Interviewer: The target is a bacterial phage-related protein, with this sequence: MIYPNNIEYKIKFYKDSQTGKSPVLEYIDNLNRKERAKILKYIEFLREHEGYLDEPYSKHIKGKIRELRVDFSKNRFRIFYFIFIEKTIILLHAFLKKTEKTPIQDIKRAEANYCDVLNNAKLYE

The binder is an antibody Fv, whose heavy and light chains start as: VH: QVQLVQSGAEVKKPGASVKVSCKAFGYISIANVIHWVRQAPGQGLEWVGWIMPYNGKTNYAQKFQGRVTMTRDTSISTAYMELSRLRSDDTAVYYCARSRPKVDFFRIWGQGTMVTVSS VL: DIQMTQSPSSVSASVGDRVTIACRASESILIFLNWYQQRPGKAPQLLIYAAYKLQSGVPSRFSGSGSGTDFTLTINSLQPEDFATYYCQQDNSYPLTFGGGTKLEIK

Co-folded model of the target and the binder:
């Protein structure tokens, strides 16, 4: 059986237009094997659900930016993402949440990366 | 293919309420968002708000906050918009339209429901 | 709220003409601008999304351009069926807002 909606959605990693680096990909690559496996599983879960998951798996942050929430052991991983105009989920910024409040600097980083994507939109088509 | 079919025209007096329905046919995704957009005769388009039928969450334009209530009945794939304390300047065609979360352009529109508010 | 200003409010043109409609946002909306066509008595229909992307089934004579605050819809080689009112709409932030419309009349 084919489910066209979840088959059609794609995951893309933000790539800094100046340096060529993909900060979310680099973040994930530096995690231990078990942490990485769970994060990749939840990214796929997000893709299968068309970029929308109910709390506690995802929540709104600001504007078009949402967060994917991945808890493993005592670590609270957060990945900021948005749904790009076609069925593409762009992962903007990843971090370990150490406090109850989402840090302002992580939100600002995600917003800067979001603008960089949109200023270079054709690279993500 | 998704289709949105709305309830029929309504005539109301000032101070009354109106409830317009929007029934969805075809594939329903949990990521559906139903918007309501109105158009006064001879005028442009005005966004009223949206509801996510899957979870019932809503977002209303501030102009309508306190007068509009959006609900749904998932068993019959129907969204509703109720506007209370009607005024003559609420006379408009009310459209429902579908989008996905945070991707708020409308490929699919209902046919519109004329609501006339007259003394 | 982001105010959307369309110009002109109306235009008369002949079949075969090139028509350009402008839309200006009160602050940057990046690429999050959409264009709709509305024929009399009908619901609006999506023409263009994300400033420049043509909706499936829309003729290639329609095109969109712009980013930030200034956007245009262009109709090359106007056809009789293009008689309608055109609206821009931003989806950068809530509340969603529309331009005032441009009525295109064919001579």
């Amino acid at each position: 059986m084919i489910y066209p909606n979840n088959i059609e959605y794609k995951i893309k990693f933000y790539k800094d237009s100046q340096t060529g680096k993909s900060p979310v990909l680099e973040y994930i690559d530096n995690l231990n094997r078990k942490e990485r496996a769970k994060i990749l599983k939840y990214i796929e879960f997000l893709r299968e659900h068309e970029g929308y998951l109910d709390e506690p798996y995802s929540k709104h942050i600001k504007g078009k930016i949402r967060e994917l929430r991945v808890d493993f052991s005592k670590n609270r991983f957060r990945i900021f993402y948005f749904i790009f105009i076609e069925k593409t989920i762009i992962l903007l910024h990843a971090f370990l949440k150490k406090t109850e409040k989402t840090p302002i600097q992580d939100i600002k980083r995600a917003e800067a990366n979001y603008c960089d994507v949109l200023n270079n939109a054709k690279l993500y088509e | 293919q998704v289709q949105l079919v709305q309830s029929g025209a309504e005539v109301k007096k000032p101070g009354a309420s109106v409830k317009v329905s929007c029934k969805a046919f075809g594939y329903i995704s949990i990521a559906n968002v139903i918007h309501w957009v109105r158009q006064a005769p001879g005028q442009g388009l005005e966004w009223v708000g949206w509801i996510m039928p899957y979870n019932g969450k809503t977002n209303y334009a501030q102009k309508f906050q306190g007068r509009v209530t959006m609900t749904r009945d998932t068993s019959i794939s129907t969204a509703y918009m109720e506007l209370s304390r009607l005024r003559s300047d609420d006379t408009a065609v009310y459209y429902c339209a579908r989008s996905r979360p945070k991707v708020d352009f409308f490929r699919i529109w209902g046919q519109g429901t004329m609501v006339t508010v007259s003394s | 709220d982001i105010q959307m200003t369309q110009s002109p409010s109306s235009v008369s043109a002949s079949v075969g003409d090139r028509v350009t409609i402008a839309c200006r946002a009160s602050e940057s909306i990046l690429i999050f601008l959409n264009w709709y066509q509305q024929r009399p008595g009908k619901a609006p229909q999506l023409l263009i999304y994300a400033a420049y992307k043509l909706q499936s089934g829309v003729p290639s004579r329609f095109s969109g351009s712009g980013s930030g605050t200034d956007f245009t819809l262009t109709i090359n080689s106007l056809q009789p069926e293009d008689f309608a009112t055109y609206y821009c709409q931003q989806d950068n932030s809530y509340p969603l807002t529309f331009g005032g419309g441009t009525k295109l009349e064919i001579k």

Numbering runs sequentially along each chain, without an antibody numbering scheme. What is the site like?

Designer: It combines hydrophobic patches with polar loops. In the starting design, the heavy chain meets target E50, Y52 and I83, the light chain covers target I85, Y114 and L118, and both reach target K64. Every structure and outcome here is a computed prediction, with no experimental confirmation.

Interviewer: Does light F32W improve the predicted affinity of the starting design?

Designer: Yes, predicted affinity improves greatly, and this variant becomes the current lead. In CDR-L1, phenylalanine rests against target K64, Y114 and L118. Tryptophan keeps those contacts, reaches target F82 and F84, and hydrogen bonds to target Y114. Its larger ring probably fills this aromatic pocket better, while supplying a donor that phenylalanine lacks.

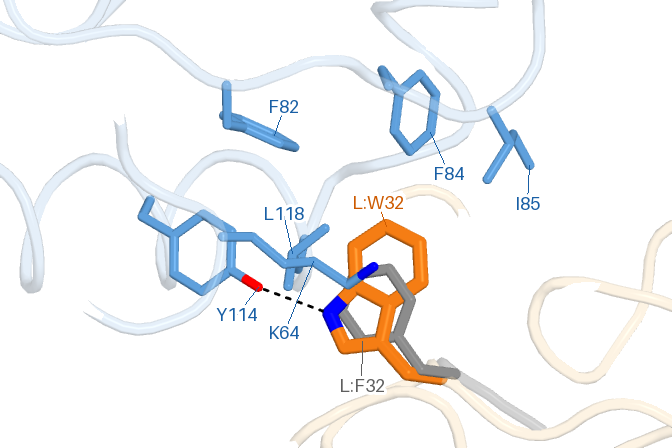
Light F32W, with the old side chain in gray, the new one in orange, and target residues including K64, F82, F84, Y114 and L118 in blue. The close-ups each come from a single predicted structure, whose polar contacts are dashed; the text goes by what most predictions agree on, which may be fewer bonds.

Interviewer: Is light L30V expected to bind less or more avidly than the current lead?

Designer: Less avidly, in the prediction, so leucine stays. This CDR-L1 residue lies against target Y114 and L118. Valine retains only the latter, and light W32 also stops packing against target Y114. Being a carbon shorter, valine may be unable to span this helical surface.

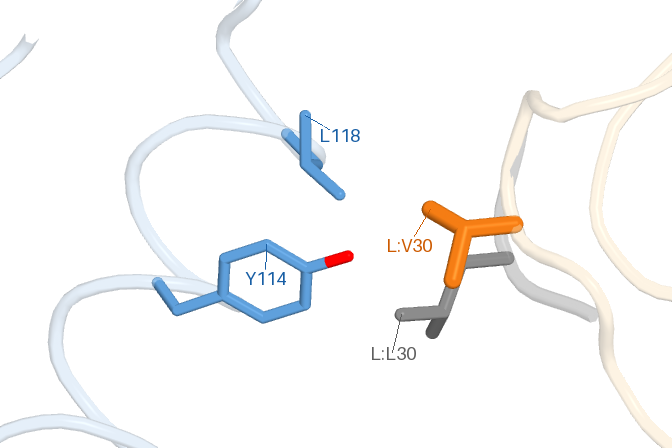
Light L30V beside target Y114 and L118.

Interviewer: Does heavy Y27F bind more tightly in the model?

Designer: No, predicted binding is essentially unchanged, and tyrosine stays. From CDR-H1 it hydrogen bonds to target E50 and the backbone of target Y3. Phenylalanine lacks the hydroxyl and makes no lasting contact. Those bonds apparently add little, perhaps because water can satisfy the same groups.

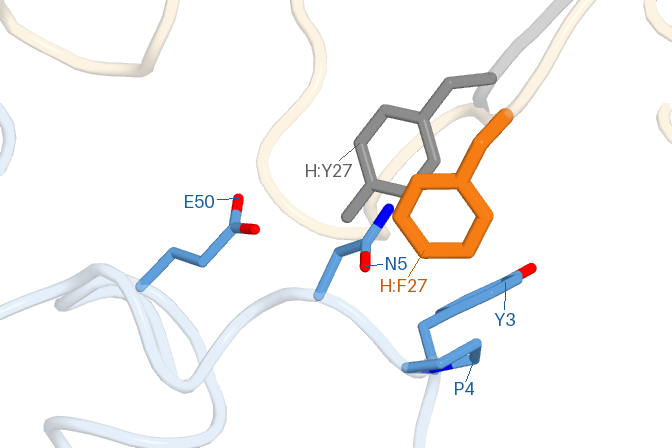
Heavy Y27F with target Y3, P4, N5 and E50.

Interviewer: Does light D91E improve the computed affinity?

Designer: No, computed affinity is steady, so aspartate remains. Either acid at this CDR-L3 position forms a salt bridge with target K64 and hydrogen bonds to it through the binder's backbone. The longer glutamate also leans against that lysine, with no evident benefit.

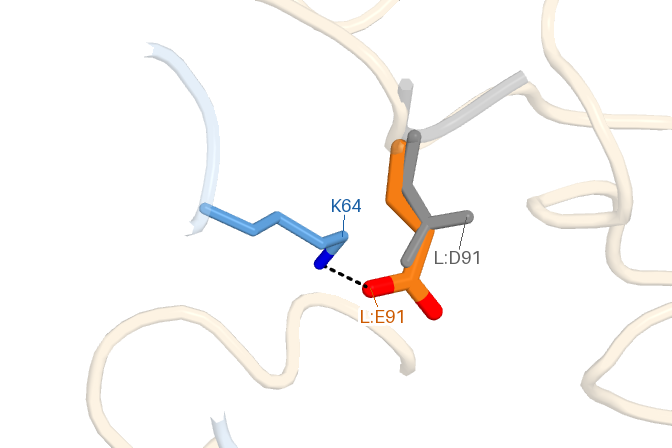
Light D91E next to target K64.

Interviewer: Is heavy K102D predicted to bind less or more avidly?

Designer: Far less avidly in the model, so the current lead keeps lysine. This CDR-H3 residue hydrogen bonds to target H60 and the backbone of target G63. It also lies against target K64 and bonds to it through its own backbone. With aspartate, no reliable binding arrangement emerges, so its contacts cannot be described. A short acid plausibly fails to replace a long, positive hydrogen bond donor.

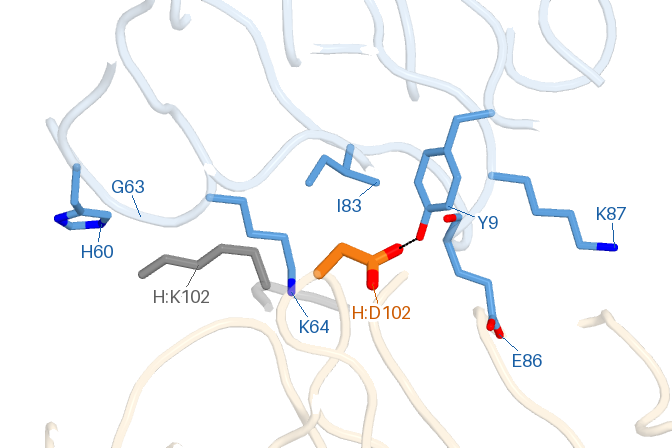
Heavy K102D among target residues including H60, G63, K64 and I83.

Interviewer: Is heavy I30R expected to bind more tightly?

Designer: Yes, predicted binding is tighter, and the substitution joins light W32 in the current lead. Isoleucine in CDR-H1 only grazes target H49. Arginine lies against that histidine, hydrogen bonds to it and forms a salt bridge with target D54. A polar side chain seems to suit this polar edge better than a hydrophobic one.

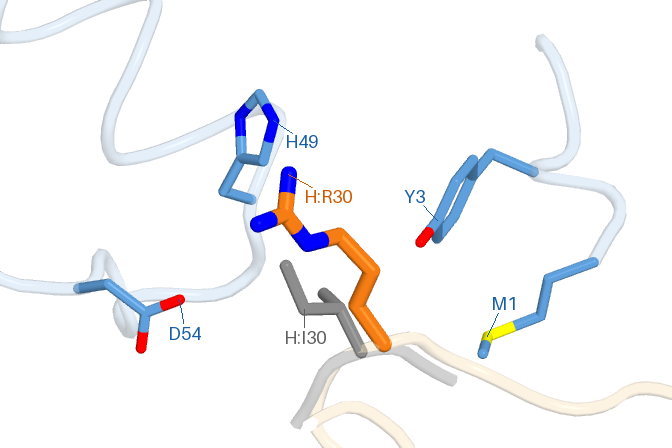
Heavy I30R with target M1, Y3, H49 and D54.

Interviewer: Does heavy P101F improve the modelled affinity?

Designer: Yes, modelled affinity improves, and this is carried forward too. Proline in CDR-H3 touches target Y52, whereas phenylalanine also reaches target R66 and I83. Nearby, heavy R100 gains contact with target K87, heavy K102 with target R66, and light I31 with target F84, although heavy Y27 loses its bond to target E50. The ring probably fills spare room and helps the surrounding loops settle.

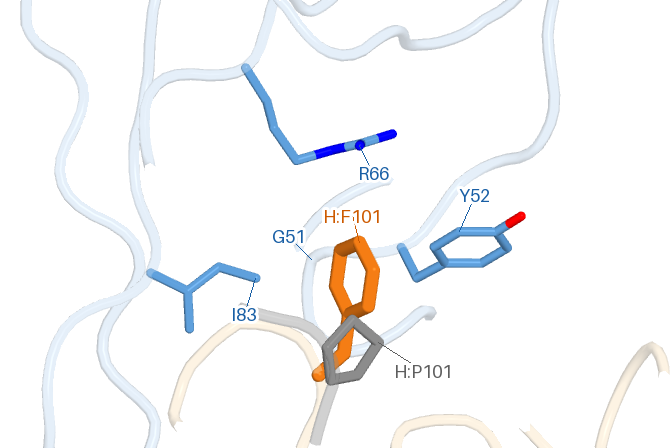
Heavy P101F with target G51, Y52, R66 and I83.

Interviewer: Should we expect heavy A31V to bind less or more avidly than the current lead?

Designer: About equally avidly, by prediction, so alanine stays. In CDR-H1 it touches target E50 and makes a backbone hydrogen bond to it. Valine keeps the touch but loses the bond, and its added bulk finds no new partner.

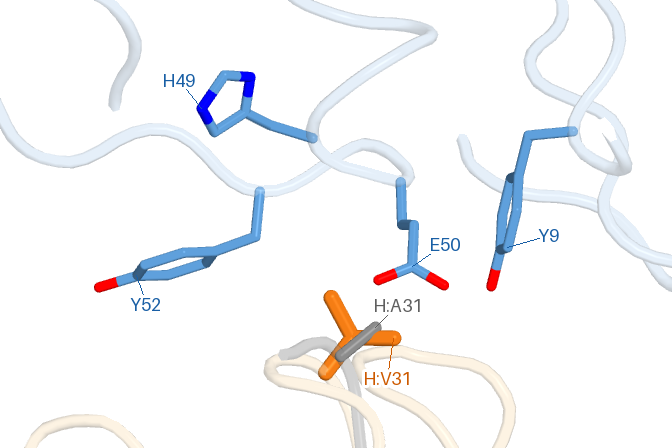
Heavy A31V near target Y9, H49, E50 and Y52.

Interviewer: Is heavy F105T predicted to bind more tightly?

Designer: No, computed binding is essentially unchanged, and phenylalanine remains. This CDR-H3 residue merely brushes target I85, and threonine has no persistent contact, which suggests a peripheral position. The salt bridge between light D91 and target K64 also disappears, and the contacts don't explain why that costs so little.

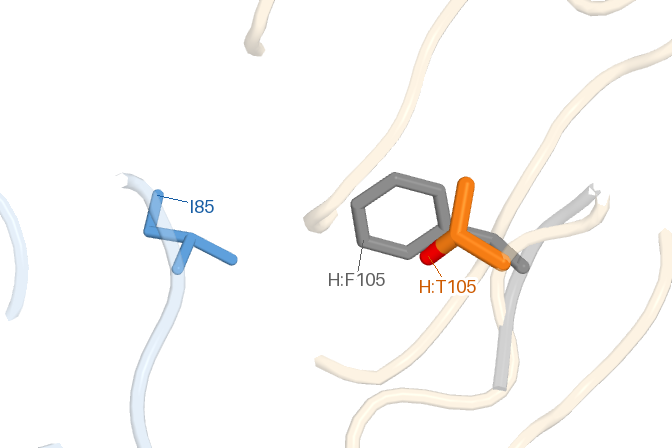
Heavy F105T beside target I85.

Interviewer: On the current lead, which now has heavy R30 and F101, does heavy Y27F improve predicted affinity?

Designer: No, predicted affinity is again steady, and tyrosine is kept. Here it only skims target N5, while phenylalanine holds no contact. The hydroxyl looks dispensable in both settings.

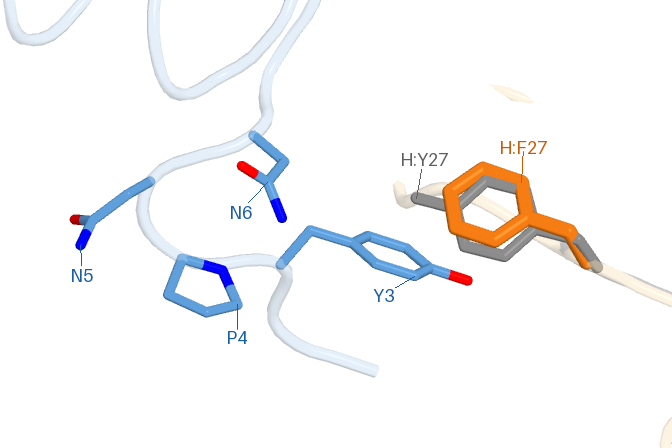
Heavy Y27F with target Y3, P4, N5 and N6.

Interviewer: Does light Y49F bind less or more avidly in the model?

Designer: About equally avidly in the model, so it is not adopted. This framework tyrosine sits against target I85 and E86 and hydrogen bonds to the latter. Phenylalanine loses the bond but covers both residues, so any contribution probably comes from the ring.

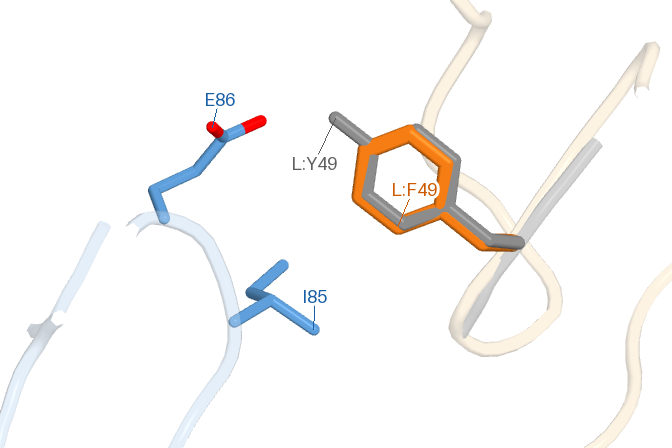
Light Y49F alongside target I85 and E86.

Interviewer: Is heavy F101W expected to bind more tightly?

Designer: No, predicted binding is about the same, and phenylalanine stays. Tryptophan keeps target Y52 and I83 but loses target R66. Its neighbour, heavy K102, also loses that arginine and its bond to the backbone of target G63. Either aromatic seems to serve where proline falls short, with nothing gained from the bigger ring.

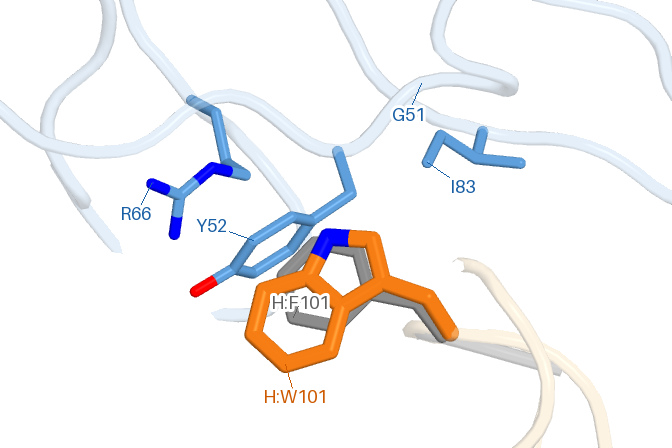
Heavy F101W with target G51, Y52, R66 and I83.

Interviewer: Does heavy R30N improve the computed affinity?

Designer: No, computed affinity holds steady, so arginine remains. In the current lead it touches and hydrogen bonds to target H49, though its earlier salt bridge is absent. Asparagine makes no stable contact yet does as well. Arginine's earlier gain may therefore owe something to removing isoleucine, or its contacts may matter less once heavy F101 is present. These variants don't settle which.

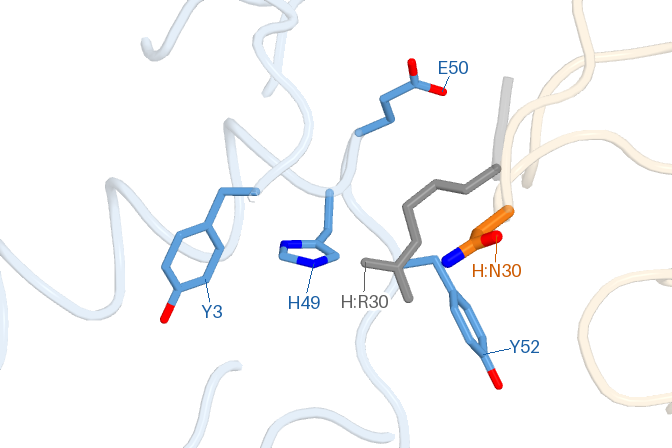
Heavy R30N near target Y3, H49, E50 and Y52.

Interviewer: Is light L30I predicted to bind less or more avidly?

Designer: About equally avidly, by prediction, and leucine is retained. Isoleucine reaches both target Y114 and L118, as leucine does. Since it branches near the backbone like valine, valine's shortfall probably reflects size more than branching.

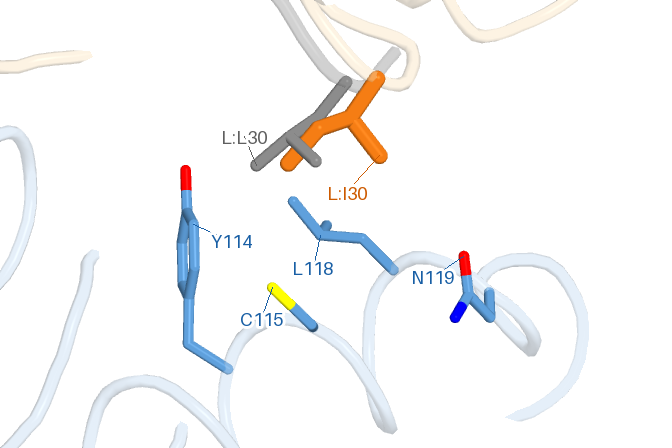
Light L30I with target Y114, C115, L118 and N119.

Interviewer: Which design ranks best overall?

Designer: The one with light F32W and heavy I30R/P101F, which is predicted to bind far better than the start, with a confidently modelled interface. Its sequences are: VH: QVQLVQSGAEVKKPGASVKVSCKAFGYISRANVIHWVRQAPGQGLEWVGWIMPYNGKTNYAQKFQGRVTMTRDTSISTAYMELSRLRSDDTAVYYCARSRFKVDFFRIWGQGTMVTVSS VL: DIQMTQSPSSVSASVGDRVTIACRASESILIWLNWYQQRPGKAPQLLIYAAYKLQSGVPSRFSGSGSGTDFTLTINSLQPEDFATYYCQQDNSYPLTFGGGTKLEIK

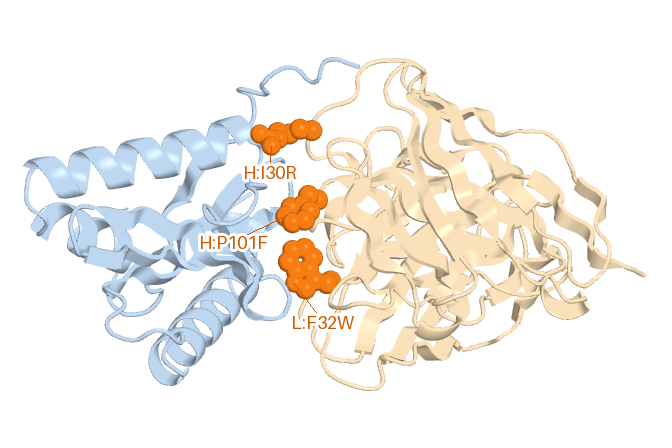
The whole final complex, with the target in pale blue, the binder in pale orange and the side chains that differ from the start as orange spheres.

Interviewer: What does this target want from a binder?

Designer: The predictions favor aromatic rings in two places: tryptophan at light 32, against target F82, F84 and Y114, and phenylalanine or tryptophan at heavy 101, against target Y52 and I83. They also favor lysine at heavy 102, beside target G63 and K64, and leucine or isoleucine at light 30, spanning target Y114 and L118. At heavy 30, a polar residue such as arginine or asparagine serves.

They are largely indifferent to the hydroxyls of heavy Y27 and light Y49, to which acid occupies light 91, and to valine at heavy 31 or threonine at heavy 105, so an individual hydrogen bond need not mean stronger predicted binding. What they disfavor is phenylalanine at light 32, valine at light 30, isoleucine at heavy 30, proline at heavy 101 and, strongly, aspartate at heavy 102.